Biochemist: The target is bacterial small ribosomal subunit protein bS20: MPHNKSCKKRVKTNEVRRQRNAARGSRMRHTLRDSRTMVQGATEALGDEQLGQVQLTAALLDRMHSKGLIHRNKAARLKSRLVRQAAAAGKN

The starting nanobody, numbered sequentially along its chain, is: QVQLVESGGGLVQAEGSLRLSCLVSGDISDNGFMGWYRQAPGKQREFVARILGSDATQYADSVRGRFTISKDNSKKTLYLQMGSLQPEDTAVYYCRLLGYGSYWGQGTQVTVSS

Folding the sequences together gives this model.
């Protein structure tokens, strides 16, 4: 266990950072899953509201990259795949 | 802030062609979806075409095969090439950018005479 004030402060600060980053990662994965489910379940081409949700997901991926929580290439690949799936939604 | 200005509308005979342009001022996100909508007199605004990224396009069934949407990022311009125009295509055509916000141009009139 930490024995001094500086050591205890560093442990608490690291734990707050870890919890914040875990929450951000969970939010990203939830949002991405929701958008993929919406796109994959579509029976016809996506309308404006559904495409707005796709764009909000893309914006979140950009923010996760800017915060250093995912690599630029991962953000780009996830956005590109989501947009392609959205464009194919509702097709035979 | 983003502003959209359409141009290229006018009067054209049936079976004719027109090219609409939409100049975007401001910073266009690569993730922004851009498209064309139209509103005929007495009708609701309807989707015509959209581009979801550099590779993905969508068209309303009524214009598929006749209209082509494209984008020139260096000129910050969205295009709609309209071919085989019919009187039913007569409408005000609106450019839209769907990104963090939703932005509309003021529209350009297209009139197709028989």
């Amino acid at each position: 266990m930490p024995h001094n004030k500086s050591c205890k402060k560093r442990v608490k600060t690291n734990e707050v950072r870890r919890q914040r980053n875990a929450a951000r990662g969970s939010r990203m994965r939830h949002t991405l899953r929701d958008s993929r489910t919406m796109v994959q379940g579509a029976t016809e081409a996506l309308g404006d509201e559904q495409l707005g949700q796709v764009q909000l997901t893309a914006a979140l991926l950009d923010r996760m990259h800017s915060k250093g929580l995912i690599h630029r290439n991962k953000a780009a690949r996830l956005k590109s795949r989501l947009v392609r799936q959205a464009a194919a939604a509702g097709k035979n | 802030q983003v502003q959209l200005v359409e141009s290229g509308g006018g009067l054209v005979q049936a079976e004719g062609s027109l090219r609409l342009s939409c100049l975007v001022s401001g910073d266009i996100s690569d993730n922004g979806f851009m498209g064309w909508y139209r509103q005929a007199p007495g009708k609701q605004r309807e989707f015509v075409a959209r581009i979801l990224g550099s590779d993905a396009t969508q068209y309303a069934d009524s214009v598929r095969g006749r209209f082509t949407i494209s984008k020139d990022n260096s000129k910050k311009t969205l295009y709609l090439q309209m071919g085989s125009l019919q009187p039913e295509d007569t409408a005000v055509y609106y450019c839209r950018l769907l990104g963090y916000g939703s932005y509309w141009g003021q529209g350009t009139q297209v009139t197709v005479s028989s």

Structural biologist: All structures and outcomes here are computed predictions, not measurements.

Biochemist: The binder's Leu98, in CDR3, rests against target Leu51. Would leucine 98 to alanine tighten or loosen the grip?

Structural biologist: Loosen it, by prediction. No reliable pose emerges. Alanine is probably too short to cover that hydrophobic leucine.

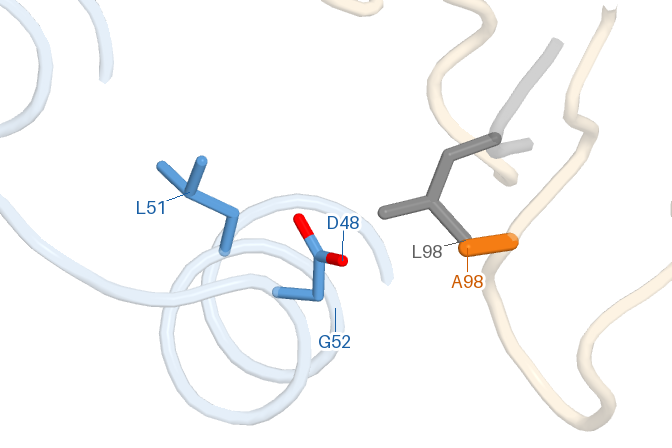
Leucine 98 to alanine near target Asp48, Leu51 and Gly52, with the old side chain gray, the new orange and target residues blue. In every panel, a dashed line is a polar contact in that particular model; the text follows the consensus of the predictions, so the two can differ.

Biochemist: Ala56, in CDR2, grazes target Val83 and Ala87. Is alanine 56 to serine likely to make the binder stickier?

Structural biologist: Yes, predicted stickier, so this becomes the current lead. Serine hydrogen-bonds to target Lys91 and the Ala87 backbone, suggesting that a small hydroxyl suits this helix end. The binder's Tyr100 also gains a hydrogen bond to target Asp62.

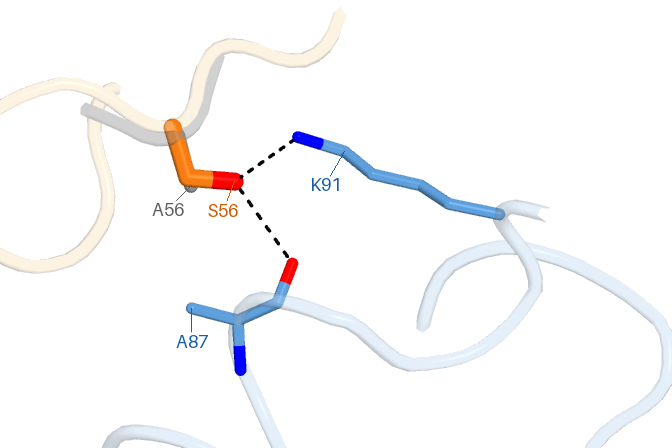
Alanine 56 to serine near target Ala87 and Lys91, with the old binder laid onto the new pose.

Biochemist: In CDR1, Asn31 touches target Val83 and makes a backbone hydrogen bond with Gln55. In CDR2, Leu52 meets target Leu51 and Ala87. With asparagine 31 to tyrosine and leucine 52 to glutamine, would binding get stronger?

Structural biologist: No, predicted binding weakens greatly, and the pose is uncertain. A polar glutamine may suit that hydrophobic patch poorly, but either edit could be responsible.

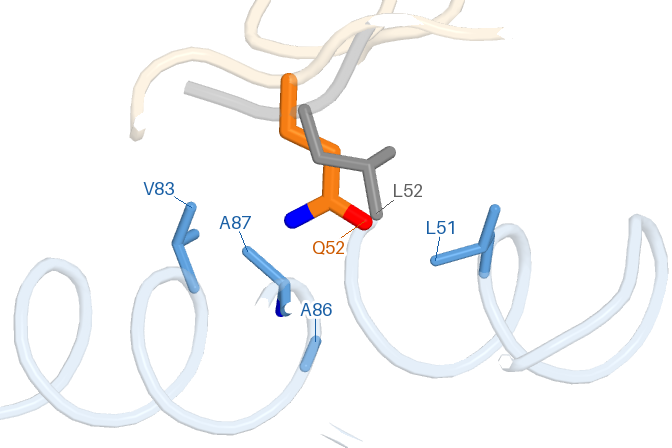
Leucine 52 to glutamine near target Leu51, Val83 and Ala87, with the variant laid onto the earlier pose.

Biochemist: Tyr100, in CDR3, lies against target Ala58, Ala59 and Asp62, hydrogen-bonding to the last. True or false: tyrosine 100 to phenylalanine would boost affinity.

Structural biologist: False; predicted affinity falls. The ring keeps only target Ala59, and the binder's Ser56 loses its bond to target Ala87. The hydroxyl probably helps anchor this pose through Asp62.

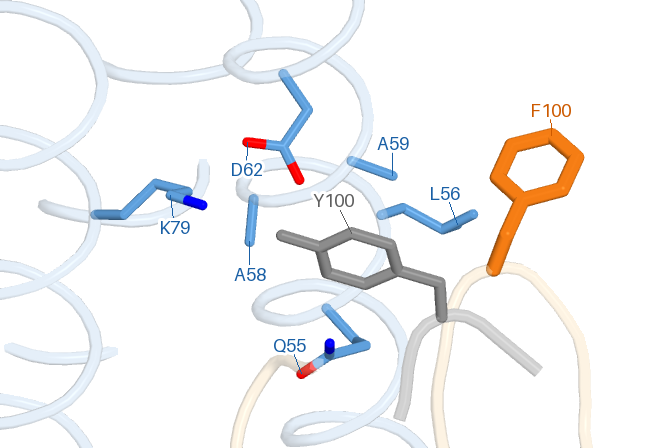
Tyrosine 100 to phenylalanine near target Ala58, Ala59 and Asp62.

Biochemist: Ser54, in CDR2, has no consistent contact, and Gly99, in CDR3, brushes target Gln55. Are serine 54 to phenylalanine and glycine 99 to glutamine together harmful or helpful?

Structural biologist: Helpful in the model, and both join the current lead. The pose shifts, Phe54 settles against target Lys79, Ser80 and Val83, and the binder's Asn31 gains hydrogen bonds to target Asp62 and Lys79. Gln99 still only brushes Gln55. The ring plausibly buries more helix surface, though neither edit is tested alone.

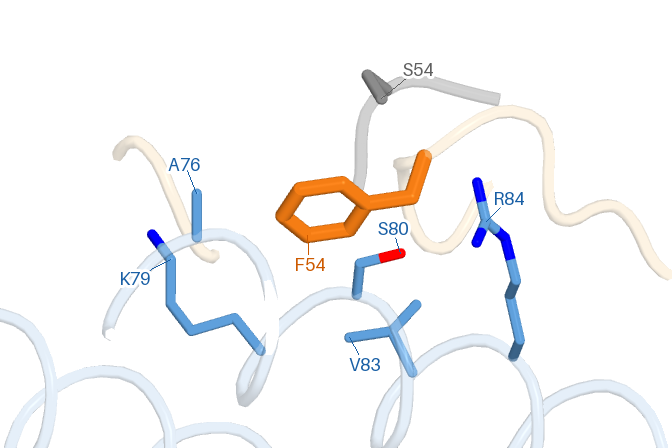
Serine 54 to phenylalanine near target Lys79, Ser80 and Val83, with the old binder laid onto the new pose.

Biochemist: Gln58, in CDR2, sits against target Ala87 and hydrogen-bonds to its backbone. Would glutamine 58 to glutamate tighten or loosen the grip?

Structural biologist: Neither, the prediction suggests, so Gln58 stays. Glutamate only skims target Ala45 and Ala87. The contacts don't explain why losing the bond costs so little.

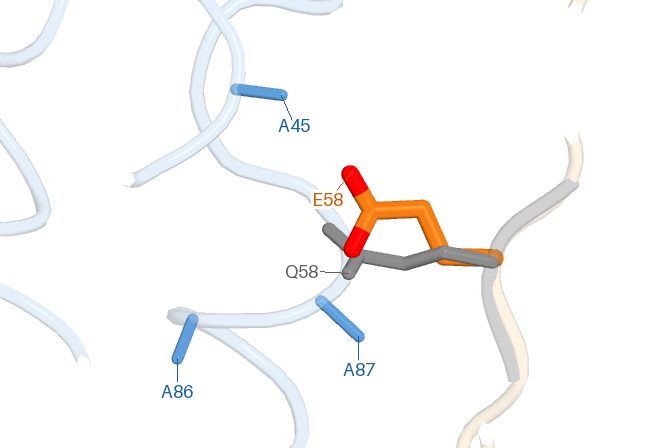
Glutamine 58 to glutamate near target Ala45, Ala86 and Ala87.

Biochemist: Phe33, in CDR1, contacts target Leu51 and Gln55, while Leu52 now contacts target Ala86 and Ala87. Are phenylalanine 33 to tryptophan and leucine 52 to isoleucine likely to make the binder stickier?

Structural biologist: No, far less sticky, by prediction. Trp33 adds target Val54 and Val83, but Ile52 trades the alanines for Leu51, and the binder's Phe54 loses its packing. Together the edits may pry that ring off the helix.

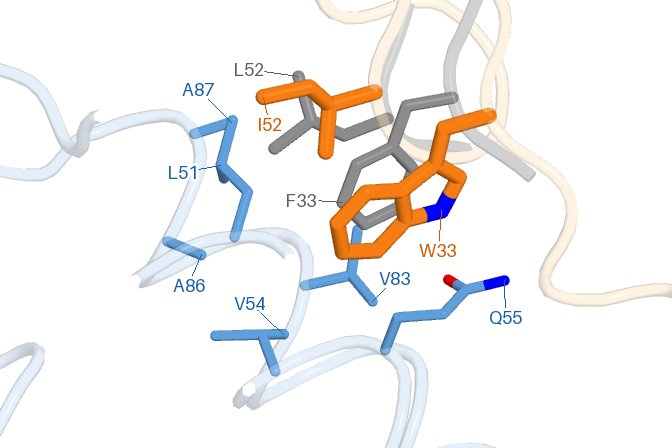
Phenylalanine 33 to tryptophan and leucine 52 to isoleucine near target Leu51, Val54, Val83 and Ala87.

Biochemist: Asn31 now touches target Ala58 and hydrogen-bonds to Gln55, Asp62 and Lys79. If the binder carried asparagine 31 to leucine, would binding strengthen?

Structural biologist: No, it is predicted to weaken. Leucine makes no lasting contact. Though similar in size, it lacks the amide that presumably links the two charged target residues.

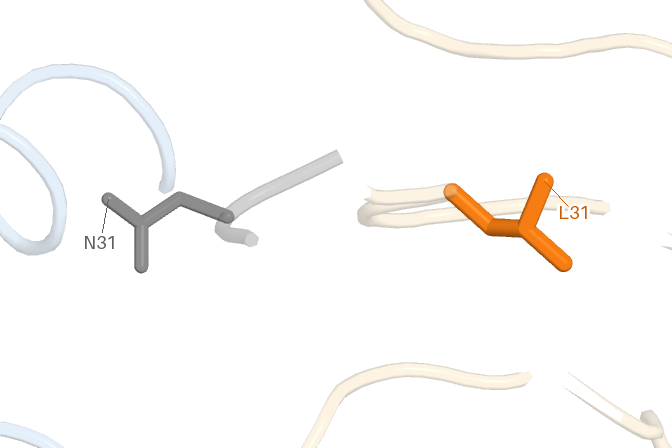
Asparagine 31 to leucine, with the old binder laid onto the new pose and no target residue close enough to draw.

Biochemist: Leu98 rests on target Leu51 and makes a backbone hydrogen bond with Gln55. True or false: leucine 98 to isoleucine would boost affinity.

Structural biologist: False; modelled affinity stays about level, and Leu98 remains. Isoleucine touches both only lightly, while the binder's Phe33 gains target Val83. Unlike alanine, it may retain enough hydrophobic bulk.

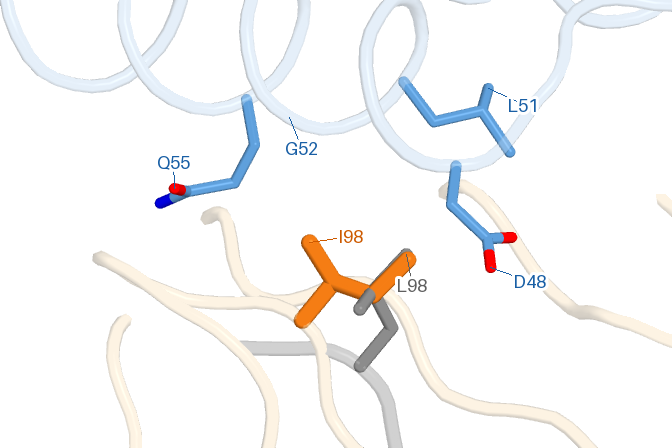
Leucine 98 to isoleucine near target Leu51, Gly52 and Gln55.

Biochemist: Asn31 has its three hydrogen-bond partners, while Tyr100 now just skims target Gln55, Leu56 and Ala59. Is combining asparagine 31 to phenylalanine with tyrosine 100 to serine harmful or helpful?

Structural biologist: Harmful, as predicted. Phe31 lies against target Asp62 without hydrogen bonds, and Ser100 hardly reaches Gln55. Losing the amide is a likely cost, but the serine may contribute.

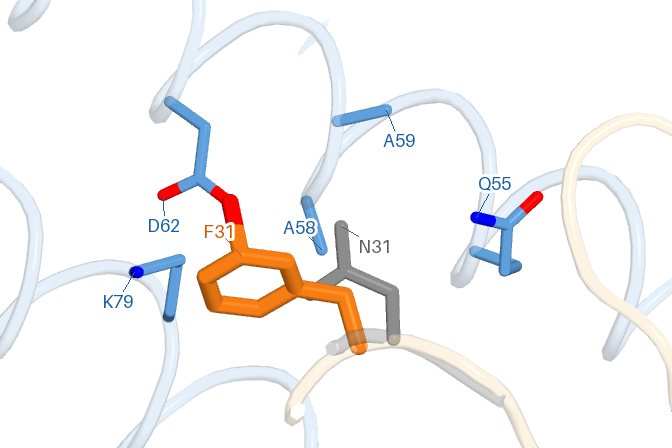
Asparagine 31 to phenylalanine near target Gln55, Asp62 and Lys79.

Biochemist: Leu52 nestles against target Ala86 and Ala87. Would leucine 52 to tryptophan tighten or loosen the grip?

Structural biologist: The model has it loosening sharply, with no dependable pose. The indole is probably too large for this space.

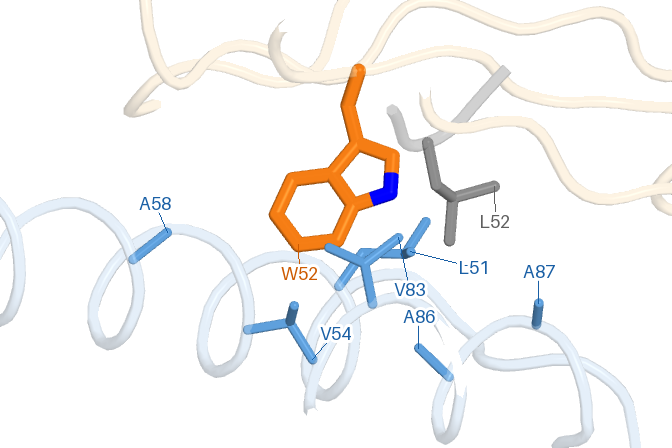
Leucine 52 to tryptophan near target Leu51, Val83, Ala86 and Ala87.

Biochemist: Asn31 bonds to target Gln55, Asp62 and Lys79. Is asparagine 31 to tyrosine, alone, likely to make the binder stickier?

Structural biologist: No, predicted less sticky. Tyrosine keeps the Gln55 and Asp62 bonds and lies along target Ala58 and Ala59, but loses Lys79. A compact amide reaching both charges seems preferable to extra surface.

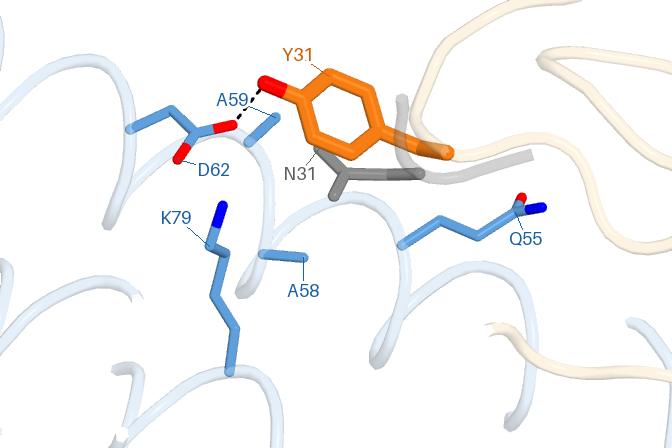
Asparagine 31 to tyrosine near target Gln55, Ala59, Asp62 and Lys79.

Biochemist: Phe33 meets target Leu51 and Gln55, and Leu52 meets target Ala86 and Ala87. With phenylalanine 33 to leucine and leucine 52 to phenylalanine, would binding get stronger?

Structural biologist: No, computed binding weakens. Leu33 keeps only target Leu51, while Phe52 touches Leu51, Val83 and Ala87. The binder's Asn31 loses target Asp62 and Lys79, so moving the bulk may unseat CDR1.

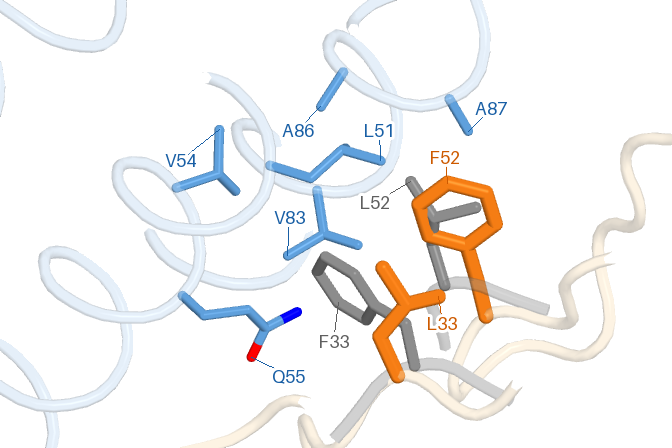
Phenylalanine 33 to leucine and leucine 52 to phenylalanine near target Leu51, Gln55, Val83 and Ala87.

Biochemist: Gln58 bonds to the backbone of target Ala87. True or false: glutamine 58 to leucine would boost affinity.

Structural biologist: False; predicted affinity drops. Leucine merely grazes target Ala45, Ala87 and Lys91. Glutamate loses the same bond harmlessly, so polarity may be what matters here.

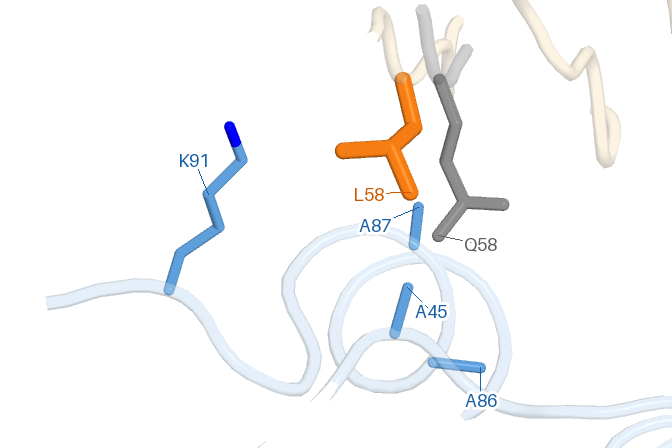
Glutamine 58 to leucine near target Ala45, Ala87 and Lys91.

Biochemist: Leu52 contacts target Ala86 and Ala87. Is leucine 52 to isoleucine, by itself, harmful or helpful?

Structural biologist: Harmful, the prediction says. Isoleucine swaps target Ala86 for Leu51. The binder's Asn31 and Phe54 both lose target Lys79, and Phe54 also loses Ser80. Branching nearer the backbone may disturb how the neighbours sit.

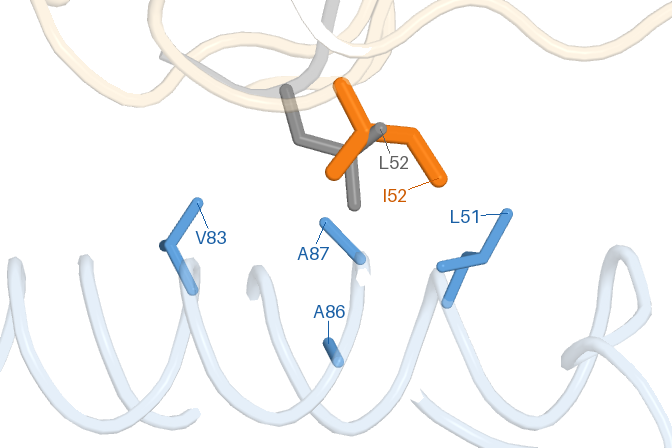
Leucine 52 to isoleucine near target Leu51, Ala86 and Ala87.

Biochemist: Ser56 now only brushes target Val83, Arg84 and Ala87. Would serine 56 to glutamate tighten or loosen the grip?

Structural biologist: Neither, by prediction, so serine stays. Glutamate contacts all three and forms a salt bridge with Arg84. The cost of shedding water may cancel that gain.

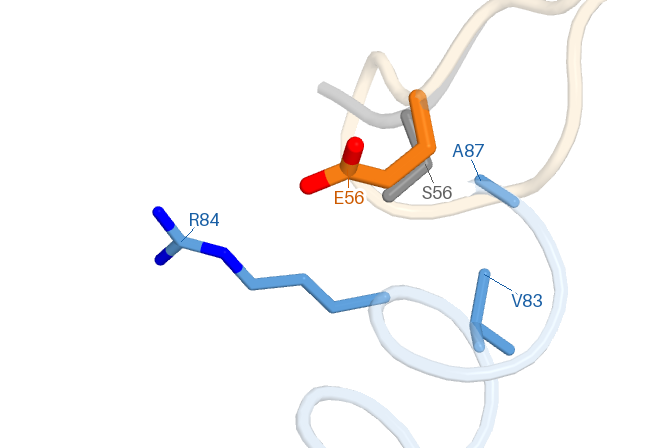
Serine 56 to glutamate near target Val83, Arg84 and Ala87.

Biochemist: Leu52 touches target Ala86 and Ala87, and Leu98 touches target Leu51 and Gln55. Are leucine 52 to isoleucine and leucine 98 to glutamate likely to make the binder stickier?

Structural biologist: No, predicted to be much less sticky. The pose shifts, Ile52 again trades target Ala86 for Leu51, and Glu98 contacts only Gln55. The drop exceeds that with Ile52 alone, perhaps because a charge replaces hydrophobic cover for target Leu51.

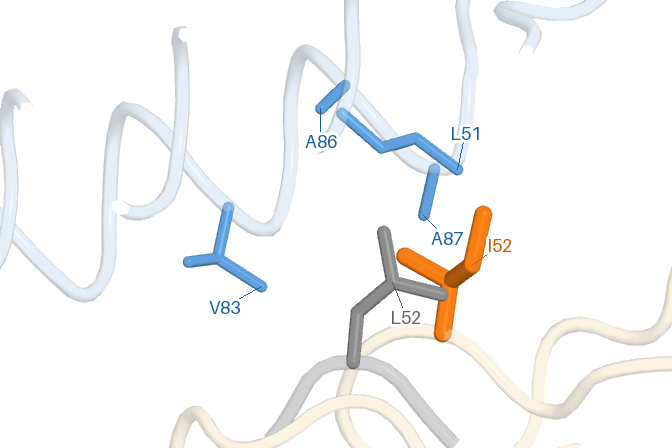
Leucine 52 to isoleucine near target Leu51, Val83, Ala86 and Ala87.

Biochemist: Phe33 lies against target Leu51 and Gln55. If the binder carried phenylalanine 33 to tyrosine, would binding strengthen?

Structural biologist: No, predicted binding stays about the same, and Phe33 is kept. Tyrosine has the same partners, so the ring seems to do the work.

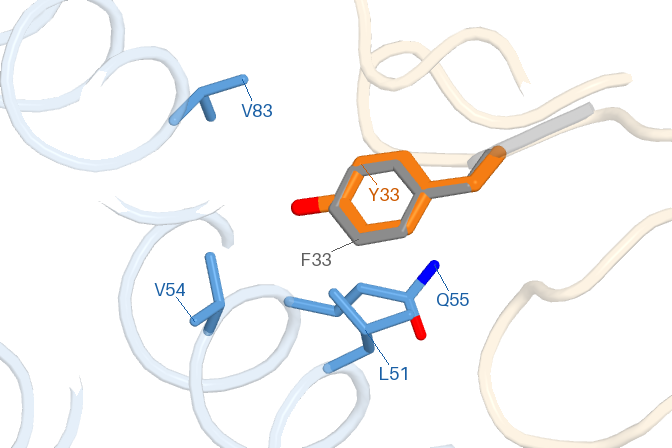
Phenylalanine 33 to tyrosine near target Leu51 and Gln55.

Biochemist: Met34, in CDR1, makes no regular contact with the target. True or false: methionine 34 to leucine would boost affinity.

Structural biologist: True, predicted affinity rises, making this the current lead. Leucine has no steady contact either, so the interface doesn't explain it. This position usually faces the nanobody core, where leucine might steady the loop.

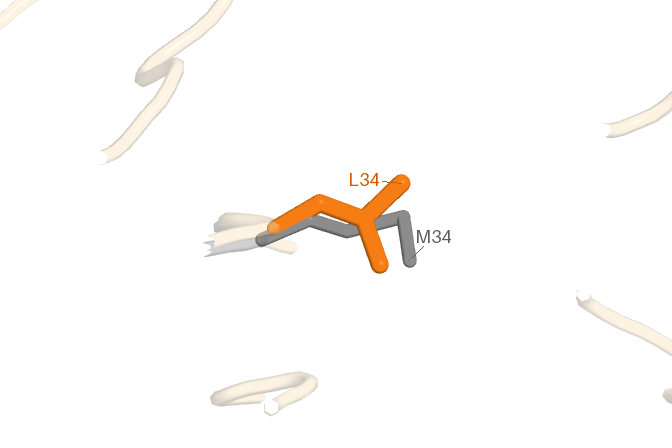
Methionine 34 to leucine, with no target residue close enough to draw.

Biochemist: Which candidate is best overall?

Structural biologist: That one, carrying Leu34, Phe54, Ser56 and Gln99. Its predicted binding is far better than at the start, with moderate confidence in the interface. Its sequence is: QVQLVESGGGLVQAEGSLRLSCLVSGDISDNGFLGWYRQAPGKQREFVARILGFDSTQYADSVRGRFTISKDNSKKTLYLQMGSLQPEDTAVYYCRLLQYGSYWGQGTQVTVSS

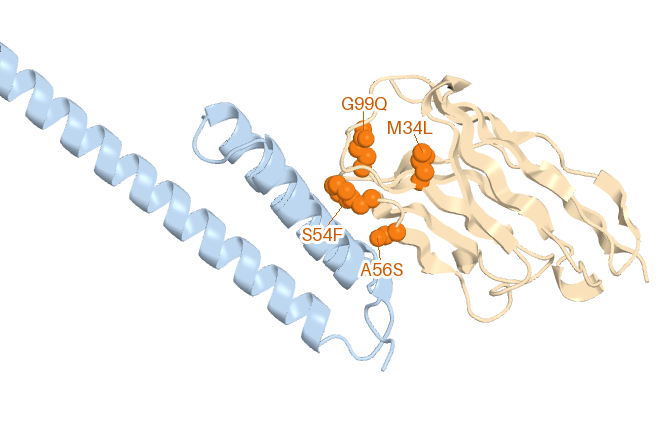
The final complex, target pale blue and binder pale orange, with side chains that differ from the start as orange spheres.

Biochemist: What does this target want from a binder?

Structural biologist: The predictions favor closely fitted hydrophobic groups on its helices. On the binder, that means phenylalanine or tyrosine at 33 and leucine or isoleucine at 98 near target Leu51, leucine at 52 against target Ala87, and probably Phe54 across target Lys79, Ser80 and Val83. Around these, they favor Asn31 bridging target Asp62 and Lys79, polar residues at 56 and 58, Tyr100, and Leu34 behind the interface. The binder's Arg96 keeps its salt bridge to target Asp48, but extra bonds to Asp48 often accompany weaker predictions.

They disfavor replacing Asn31 with hydrophobic or aromatic residues, enlarging or reshaping Leu52, shrinking or charging Leu98, and putting leucine at 58. A new contact seems to be worth little if it unseats Asn31 or Phe54.